Target, 50S ribosomal protein L29 from Desulfosporosinus: MENLSALNKEDLKKRLQRYLDELEELEEERSFVLKQTGLHLPGHTVKKYEAEIQALKESIERVRGEINLRK

Starting antibody Fv: VH: EVQLVQSGAEVKKPGSSVKVSCKASGGSSRLRIISWVRQAPGQGLEWMGGIVVRVGMKNYAQKFQGRVTITADESTSTAYMELSSLRSEDTAVYYCARIYFRYNLIDIWGQGTLVTVSS VL: NFMLTQPHSVSESPGKTVTISCTRSSGNIDVEYVYWYQQRPGSAPTTVIYRDDKRSSGVPDRFSGSIDSSSNSASLTISGLKTEDEADYYCQSYDDNSYYRVFGGGTKLTVL

Structure prediction before any mutation:
Amino acid sequence: MENLSALNKEDLKKRLQRYLDELEELEEERSFVLKQTGLHLPGHTVKKYEAEIQALKESIERVRGEINLRK
Amino acid sequence: EVQLVQSGAEVKKPGSSVKVSCKASGGSSRLRIISWVRQAPGQGLEWMGGIVVRVGMKNYAQKFQGRVTITADESTSTAYMELSSLRSEDTAVYYCARIYFRYNLIDIWGQGTLVTVSS
Amino acid sequence: NFMLTQPHSVSESPGKTVTISCTRSSGNIDVEYVYWYQQRPGSAPTTVIYRDDKRSSGVPDRFSGSIDSSSNSASLTISGLKTEDEADYYCQSYDDNSYYRVFGGGTKLTVL
């Protein structure tokens, strides 16, 4: 687990924006992959996207929480 | 600065195969989606196929179906294109290109790999 | 499947404006985004325009892209033409049914 308390507020905001951009890219990739009709996908493809999206959402929540503590 | 660095030029005989590598290096070196595009001497760009690296999903242009194999190894940030049953008309510069999925934008081109097919 | 047709060559003097056309043979040009690539001799292509009219990072604002629905075409316009703009230019669109990238045949721009 990354130590967010060591980052200043500007670095936290930059980290947050990076994670938000990454999440949007990951969700767009998932949508592209899942729209393929009738294809044989590699096993656990859906679960892989769901797990990675969830992990990224959790990281976003931690960064938001740390930013909020610095009011 | 992310770069795509391709393997060196190759001279091949008709009927053989070639495997070109494409490695992401520097910065954020994730492959994401890789397309392969070739260009015969004096000719235009021709899309060959691509791969969604995270999940191994591939798509090939019909012209190359059955002769091309595109793969990737996430652990080394390297994509590969293998073209089999080579003919003289396969002489071309082969490019890999990374897709920034958000805009469906090629954000990085490899330097190109010249493959010469001659007897 | 569709084709993208470009003029084989265009030429113009420094400081002038040139427009390179890209006409879609079937289906509507508006259905998918159009991209433009510049390729100087001996070099890999670089992206200059994405999503019809957006300039890639570092591309001068004298480069612009547009769509003309009535002629079923896209255009790349280069104003204030410079000798370093001499290159081959390719349009490209995407077939969302087959996931193919379709390139135009290319246009050689000569700056005289």

The site is a largely helical surface where acidic target residues (E24, E25, E28, E29, E52) lie beside F32, V33, Q36 and Y49. The heavy chain makes most of the starting contacts, while light-chain CDR-L3 reaches target Q36. Numbering is sequential along each chain. All structures and binding outcomes here are computed, with nothing measured at the bench.

## Step 1

The replacements are heavy-chain R32A and F101W with light-chain Y94W. Heavy-chain R32 (CDR-H1) forms a salt bridge with target E25, heavy-chain F101 (CDR-H3) lies against target E28, E29 and F32, and light-chain Y94 (CDR-L3) grazes target F32.

The predicted affinity trails that of the starting design, which is kept. The variant cannot be placed reliably on the target, so there are no contacts to show which replacement hurts.

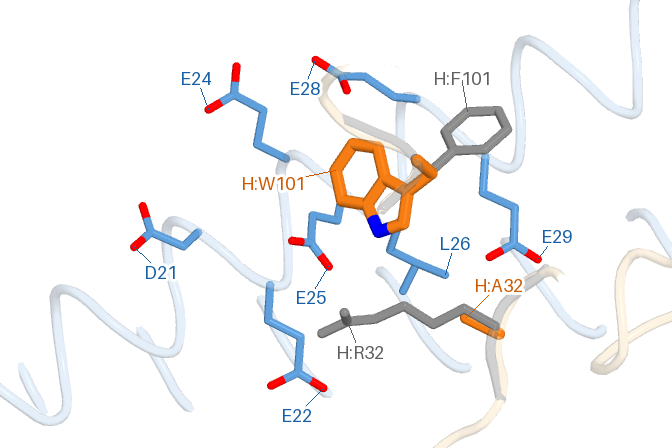
Heavy-chain F101W and R32A on the earlier pose near target E25, E28 and E29, with old side chains gray, new ones orange and target residues blue. Each close-up shows one of several predicted models, with close polar atoms joined by dashes; a bond that most other predictions lack is treated as absent in the text.

## Step 2

Heavy-chain R32K changes the partner of target E25, and heavy-chain V55Y replaces a CDR-H2 valine resting on target T45 and Y49.

What the pair does, basically, is reduce predicted binding. No dependable pose emerges. Lysine keeps the charge, so its shorter reach or the tyrosine's bulk may be the trouble.

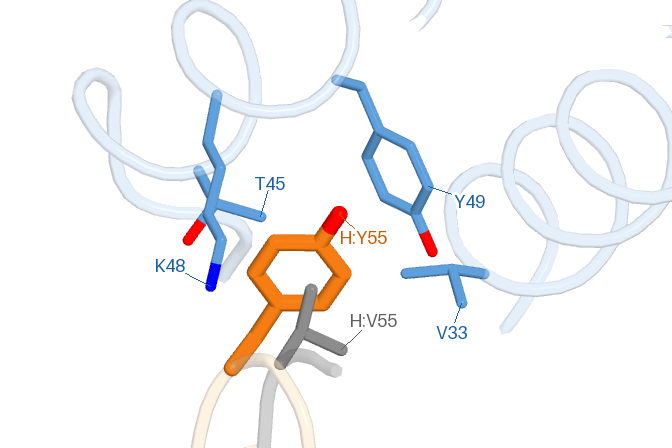
Heavy-chain V55Y beside target V33, T45, K48 and Y49.

## Step 3

Heavy-chain V55Y now comes with heavy-chain V52K. The first valine touches target T45 and Y49, the second target V33.

Applied to the starting design, these are predicted to be detrimental to binding. The binding geometry is uncertain, but a large ring and a charge could both be awkward where compact nonpolar side chains sat.

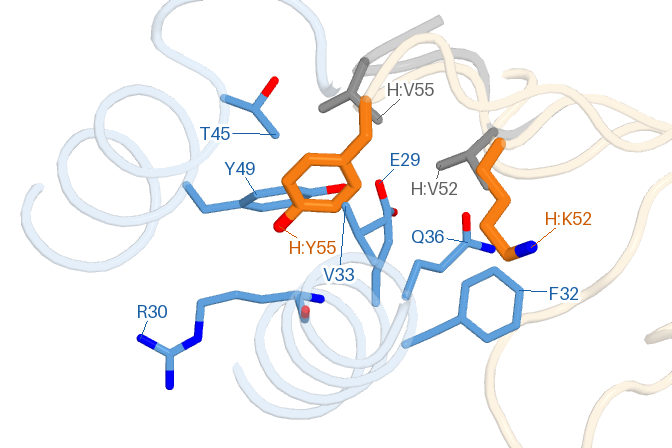
Heavy-chain V55Y and V52K on the earlier pose near target V33, T45 and Y49.

## Step 4

This step combines heavy-chain R30F and R54Q with light-chain Y99F. Heavy-chain R30 has no stable contact, whereas heavy-chain R54 bridges to target E29 and E52 and lies along L26, K48 and Y49. Light-chain Y99 touches target Q36.

The set is expected to weaken binding, so the starting design stays. No clear pose is found, and losing the arginine between two glutamates is a plausible cause.

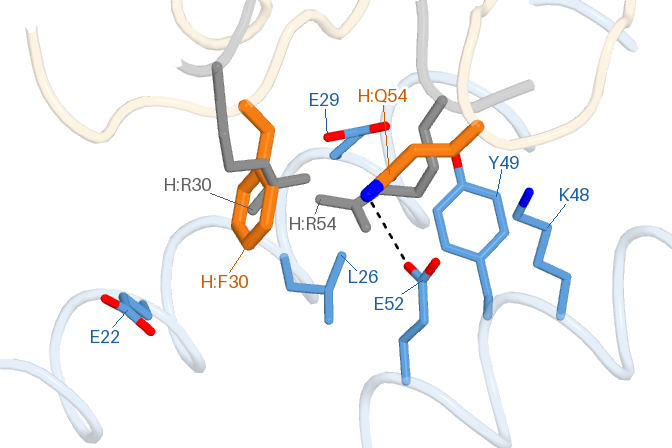
Heavy-chain R54Q and R30F with target L26, E29, Y49 and E52.

## Step 5

Light-chain Y99S, alone, replaces the CDR-L3 ring that leans on target Q36.

Grafting it onto the starting design improves the modelled grip, and it is carried forward. The serine hydrogen-bonds to target Q36, while heavy-chain M57 and N59 gain contact with target L39. A small polar side chain probably suits the glutamine's amide and lets neighbouring loops settle differently.

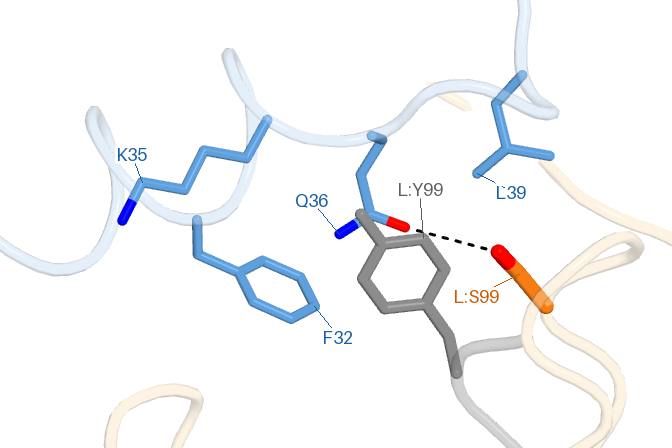
Light-chain Y99S near target F32, K35, Q36 and L39.

## Step 6

Next come heavy-chain S29E and light-chain S98T and S99F. The heavy-chain serine makes no lasting contact, light-chain S98 brushes target L39, and light-chain S99 hydrogen-bonds to target Q36.

Relative to the best design so far, this makes a better predicted binder, and all three are kept. Light-chain T98, F99 and D96 form backbone hydrogen bonds with target Q36. Light-chain F99 and Y94 cover target F32, which heavy-chain I33 leaves, and light-chain D96 pairs with target K35. The benefit seems to come from a better seated CDR-L3 as a whole.

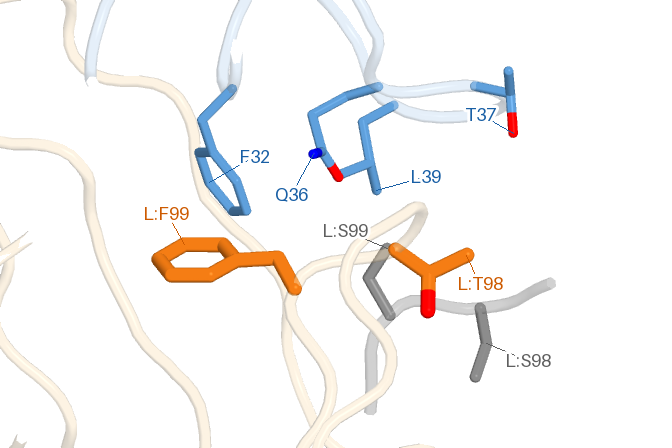
Light-chain S99F and S98T near target F32, Q36 and L39.

## Step 7

The replacements are heavy-chain N59F, Y100P and F101W. The asparagine touches target L39, the tyrosine hydrogen-bonds to target E25, and the phenylalanine spans target E28, E29 and F32.

The computed affinity falls below that of the best design so far, and the set is dropped. Heavy-chain F59, W101 and V52 all meet target F32, but the proline has no steady contact and the tryptophan misses the glutamates. Gathering around one ring apparently fails to repay what is lost along the acidic stretch.

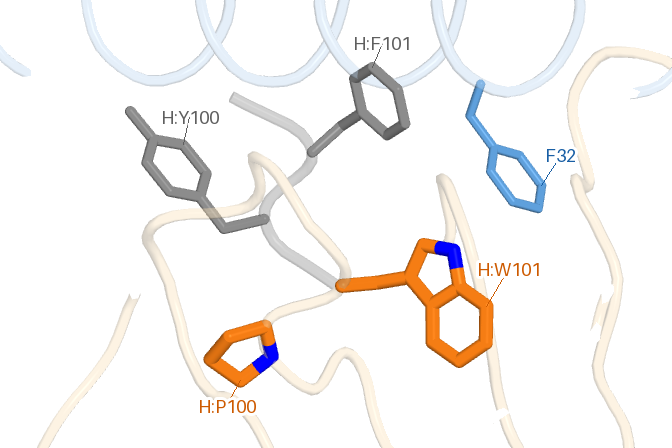
Heavy-chain F101W and Y100P by target F32, with the old binder laid onto the new pose.

## Step 8

Heavy-chain R54K, V55L and F101D go in together. The arginine pairs with target E29 and E52, the valine meets target T45 and Y49, and the phenylalanine covers target E28, E29 and F32.

What they do is cut predicted binding sharply, so none is kept. There is no trustworthy pose, though an aspartate among glutamates should be repelled, and lysine may not reproduce arginine's bridging.

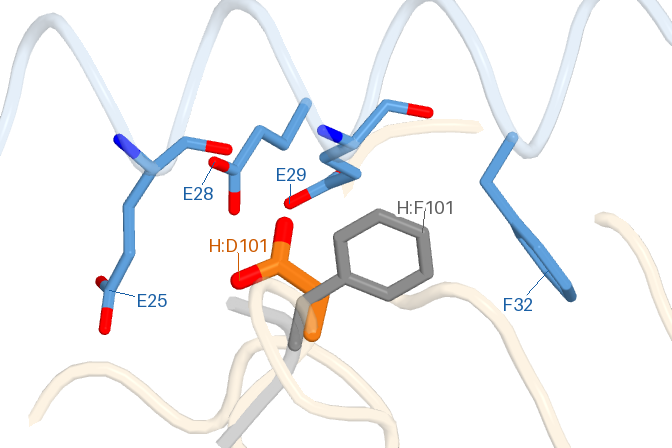
Heavy-chain F101D on the earlier pose near target E25, E28, E29 and F32.

## Step 9

Heavy-chain R54L alone replaces the arginine that bridges to target E29 and E52 and runs along L26, K48 and Y49.

It is predicted to be highly detrimental to binding and is discarded, with no reliable pose found. This isolates the position: leucine offers nonpolar surface but lacks the charge and reach that probably anchor CDR-H2.

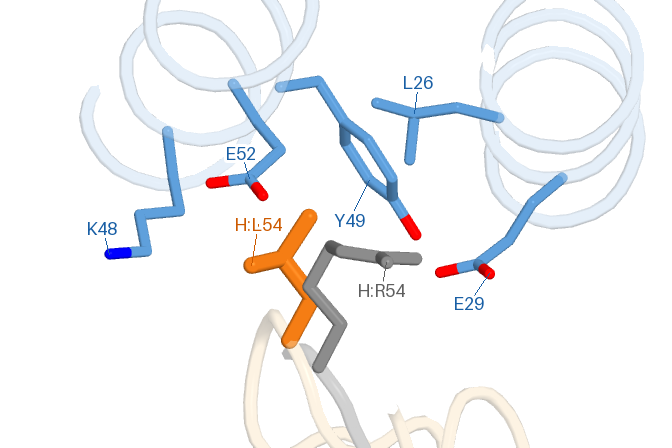
Heavy-chain R54L among target L26, E29, K48, Y49 and E52.

## Step 10

Here the replacements are heavy-chain R32H, R54D and G56V. The first arginine pairs with target E25, the second with target E29 and E52, and the glycine skims target P42.

They are expected to weaken binding greatly and are left behind. The complex has no well-defined arrangement. Reversing the charge between two glutamates could be explanation enough, although the other changes may contribute.

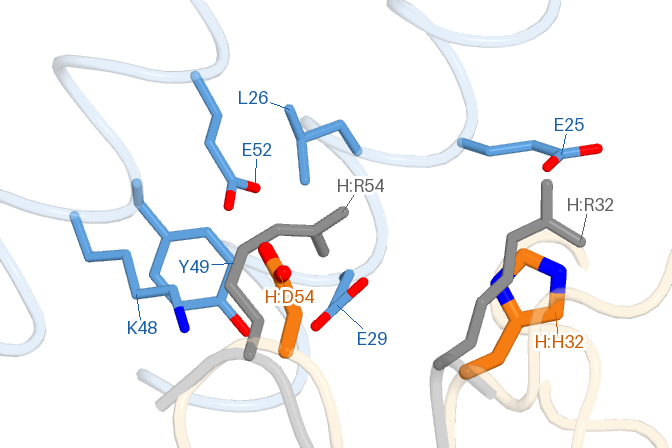
Heavy-chain R54D and R32H with target E25, E29 and E52.

## Step 11

Light-chain Y94N and F99Y change two rings lying on target F32. Light-chain F99 also has a backbone hydrogen bond with target Q36.

Putting them onto the best design so far loosens its modelled grip considerably, so both are dropped. The asparagine makes no stable contact, while the new tyrosine leaves target F32, hydrogen-bonds to the target K35 backbone and leans on Q36. Light-chain D96 loses its links to target K35 and Q36. The added hydroxyl may draw the loop into a less useful position.

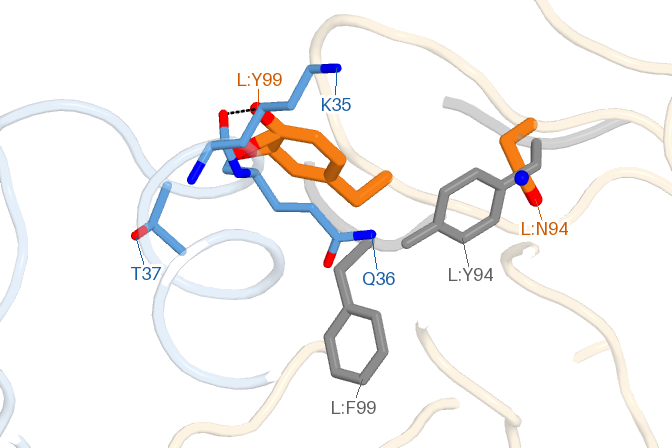
Light-chain F99Y and Y94N near target K35, Q36 and T37, with the old binder laid onto the new pose.

## Step 12

This step joins heavy-chain I33S and M57L with light-chain K54Q. Only the methionine has steady contacts, with target V33, Q36 and L39.

The result is a better predicted binder, which becomes the best design so far. The leucine touches target V33, Q36 and T37. Heavy-chain V52 gains target F32, heavy-chain R54 settles against target E29, and heavy-chain R102 bridges to target D21, although light-chain D96 and heavy-chain N59 lose contacts. A closer heavy-chain fit may be responsible, but no single replacement can be credited.

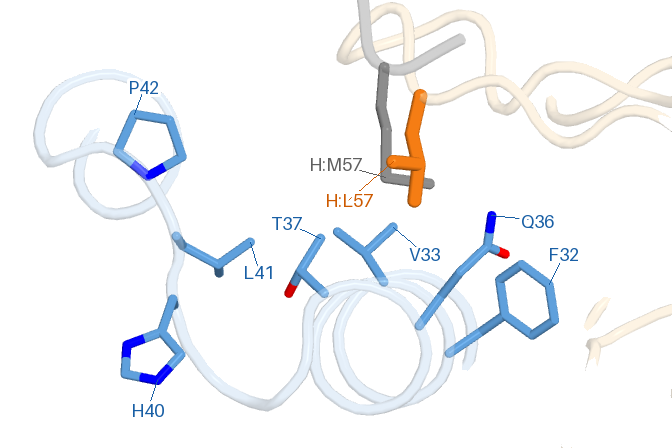
Heavy-chain M57L near target V33, Q36 and T37.

## Step 13

Heavy-chain R102L comes with light-chain Y94W and F99M. The arginine forms salt bridges with target D21 and E24, the tyrosine touches target F32, and the phenylalanine now rests on target K35 and Q36.

The predicted affinity trails that of the best design so far, which stands. The tryptophan and methionine both reach target F32, but the leucine only lies against target E24. The lost salt bridges are a likely cost, despite a new one between light-chain D96 and target K35.

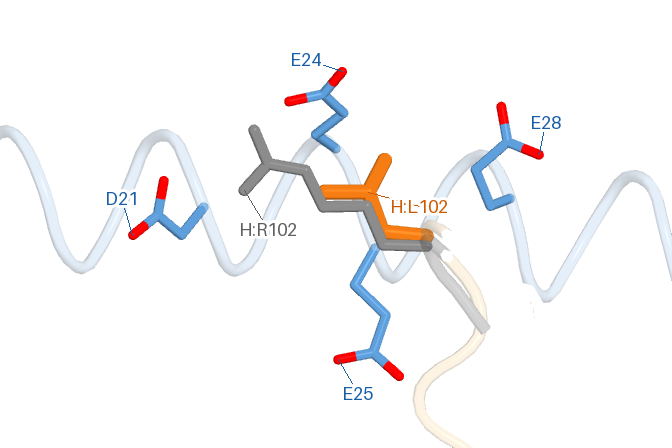
Heavy-chain R102L near target D21, E24, E25 and E28.

## Step 14

Heavy-chain Y100I and light-chain Y94T replace tyrosines lying on target E25 and F32, respectively.

What they do is boost predicted binding, and both are carried forward. The isoleucine hardly reaches target E25 and the threonine has no steady contact. However, heavy-chain R102 gains a salt bridge with target E25, and light-chain N97 a backbone hydrogen bond with target Q36. The smaller side chains may help by making room for their neighbours.

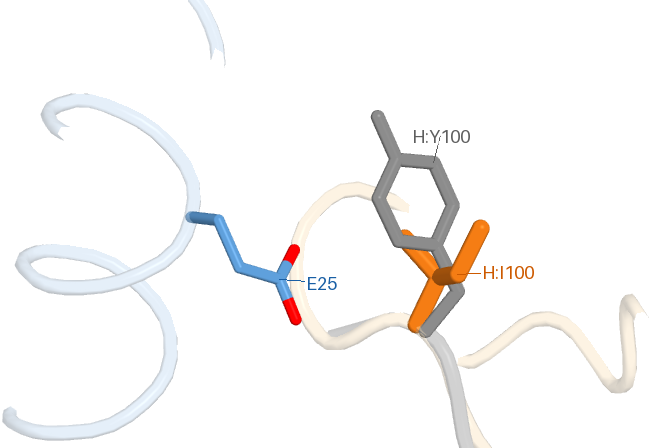
Heavy-chain Y100I beside target E25.

## Step 15

Heavy-chain R32Y replaces a salt-bridge partner of target E25, and light-chain N97V a residue that touches and hydrogen-bonds to target Q36.

Together they are predicted to be roughly neutral for binding, and neither is adopted. The tyrosine still lies against target E25, while the valine has no lasting contact. Heavy-chain L57 regains target T37, and light-chain F99 trades target F32 for K35. This salt bridge thus looks dispensable here, perhaps because packing compensates.

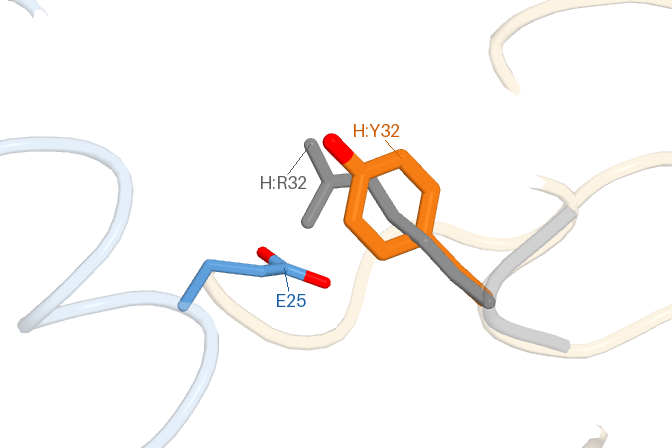
Heavy-chain R32Y beside target E25.

## Step 16

The replacements are heavy-chain R32N, L57V and F101W. The arginine pairs with target E25, the leucine touches target V33 and Q36, and the phenylalanine covers target E25, E28, E29 and F32.

They are expected to weaken binding and are not kept. The asparagine hydrogen-bonds to target E25 and the tryptophan preserves the old contacts, but the valine shifts to target P42. Heavy-chain R102 loses its bridge to target E25, and light-chain N97 its hydrogen bond to target Q36. Poorer charge pairing and packing may share the blame.

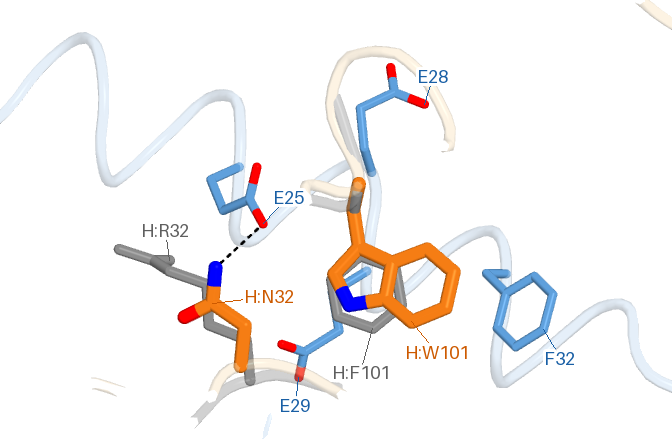
Heavy-chain F101W and R32N near target E25, E28, E29 and F32.

## What the predictions favor

The best design overall is the one from step 14: VH: EVQLVQSGAEVKKPGSSVKVSCKASGGSERLRSISWVRQAPGQGLEWMGGIVVRVGLKNYAQKFQGRVTITADESTSTAYMELSSLRSEDTAVYYCARIIFRYNLIDIWGQGTLVTVSS VL: NFMLTQPHSVSESPGKTVTISCTRSSGNIDVEYVYWYQQRPGSAPTTVIYRDDQRSSGVPDRFSGSIDSSSNSASLTISGLKTEDEADYYCQSTDDNTFYRVFGGGTKLTVL

It carries heavy-chain S29E, I33S, M57L and Y100I and light-chain K54Q, Y94T, S98T and Y99F. It is predicted to bind far better than the start, with moderate confidence in the modelled interface.

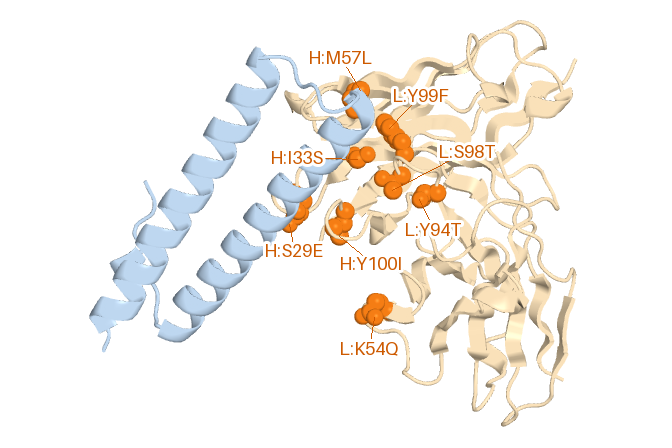
The final complex, with the target pale blue, the binder pale orange and side chains that differ from the start as orange spheres.

The predictions favor arginines facing the target's acidic residues. The clearest case is heavy-chain R54 between target E29 and E52, followed by heavy-chain R102 at target D21 and E25. Heavy-chain R32 looks more negotiable.

Around target F32, V33 and Y49, they favor modest aliphatic side chains at heavy-chain 52, 55 and 57, plus phenylalanine at heavy-chain 101. CDR-L3 does best with light-chain F99 against target F32 and a backbone hydrogen bond to target Q36. Heavy-chain 100 and light-chain 94 need no ring.

Above all, avoid replacing heavy-chain R54. Tyrosine at light-chain 99 is also disfavored. Larger residues at heavy-chain 55, lysine at heavy-chain 52, and tryptophan or aspartate at heavy-chain 101 look risky too, though they appear only alongside other replacements.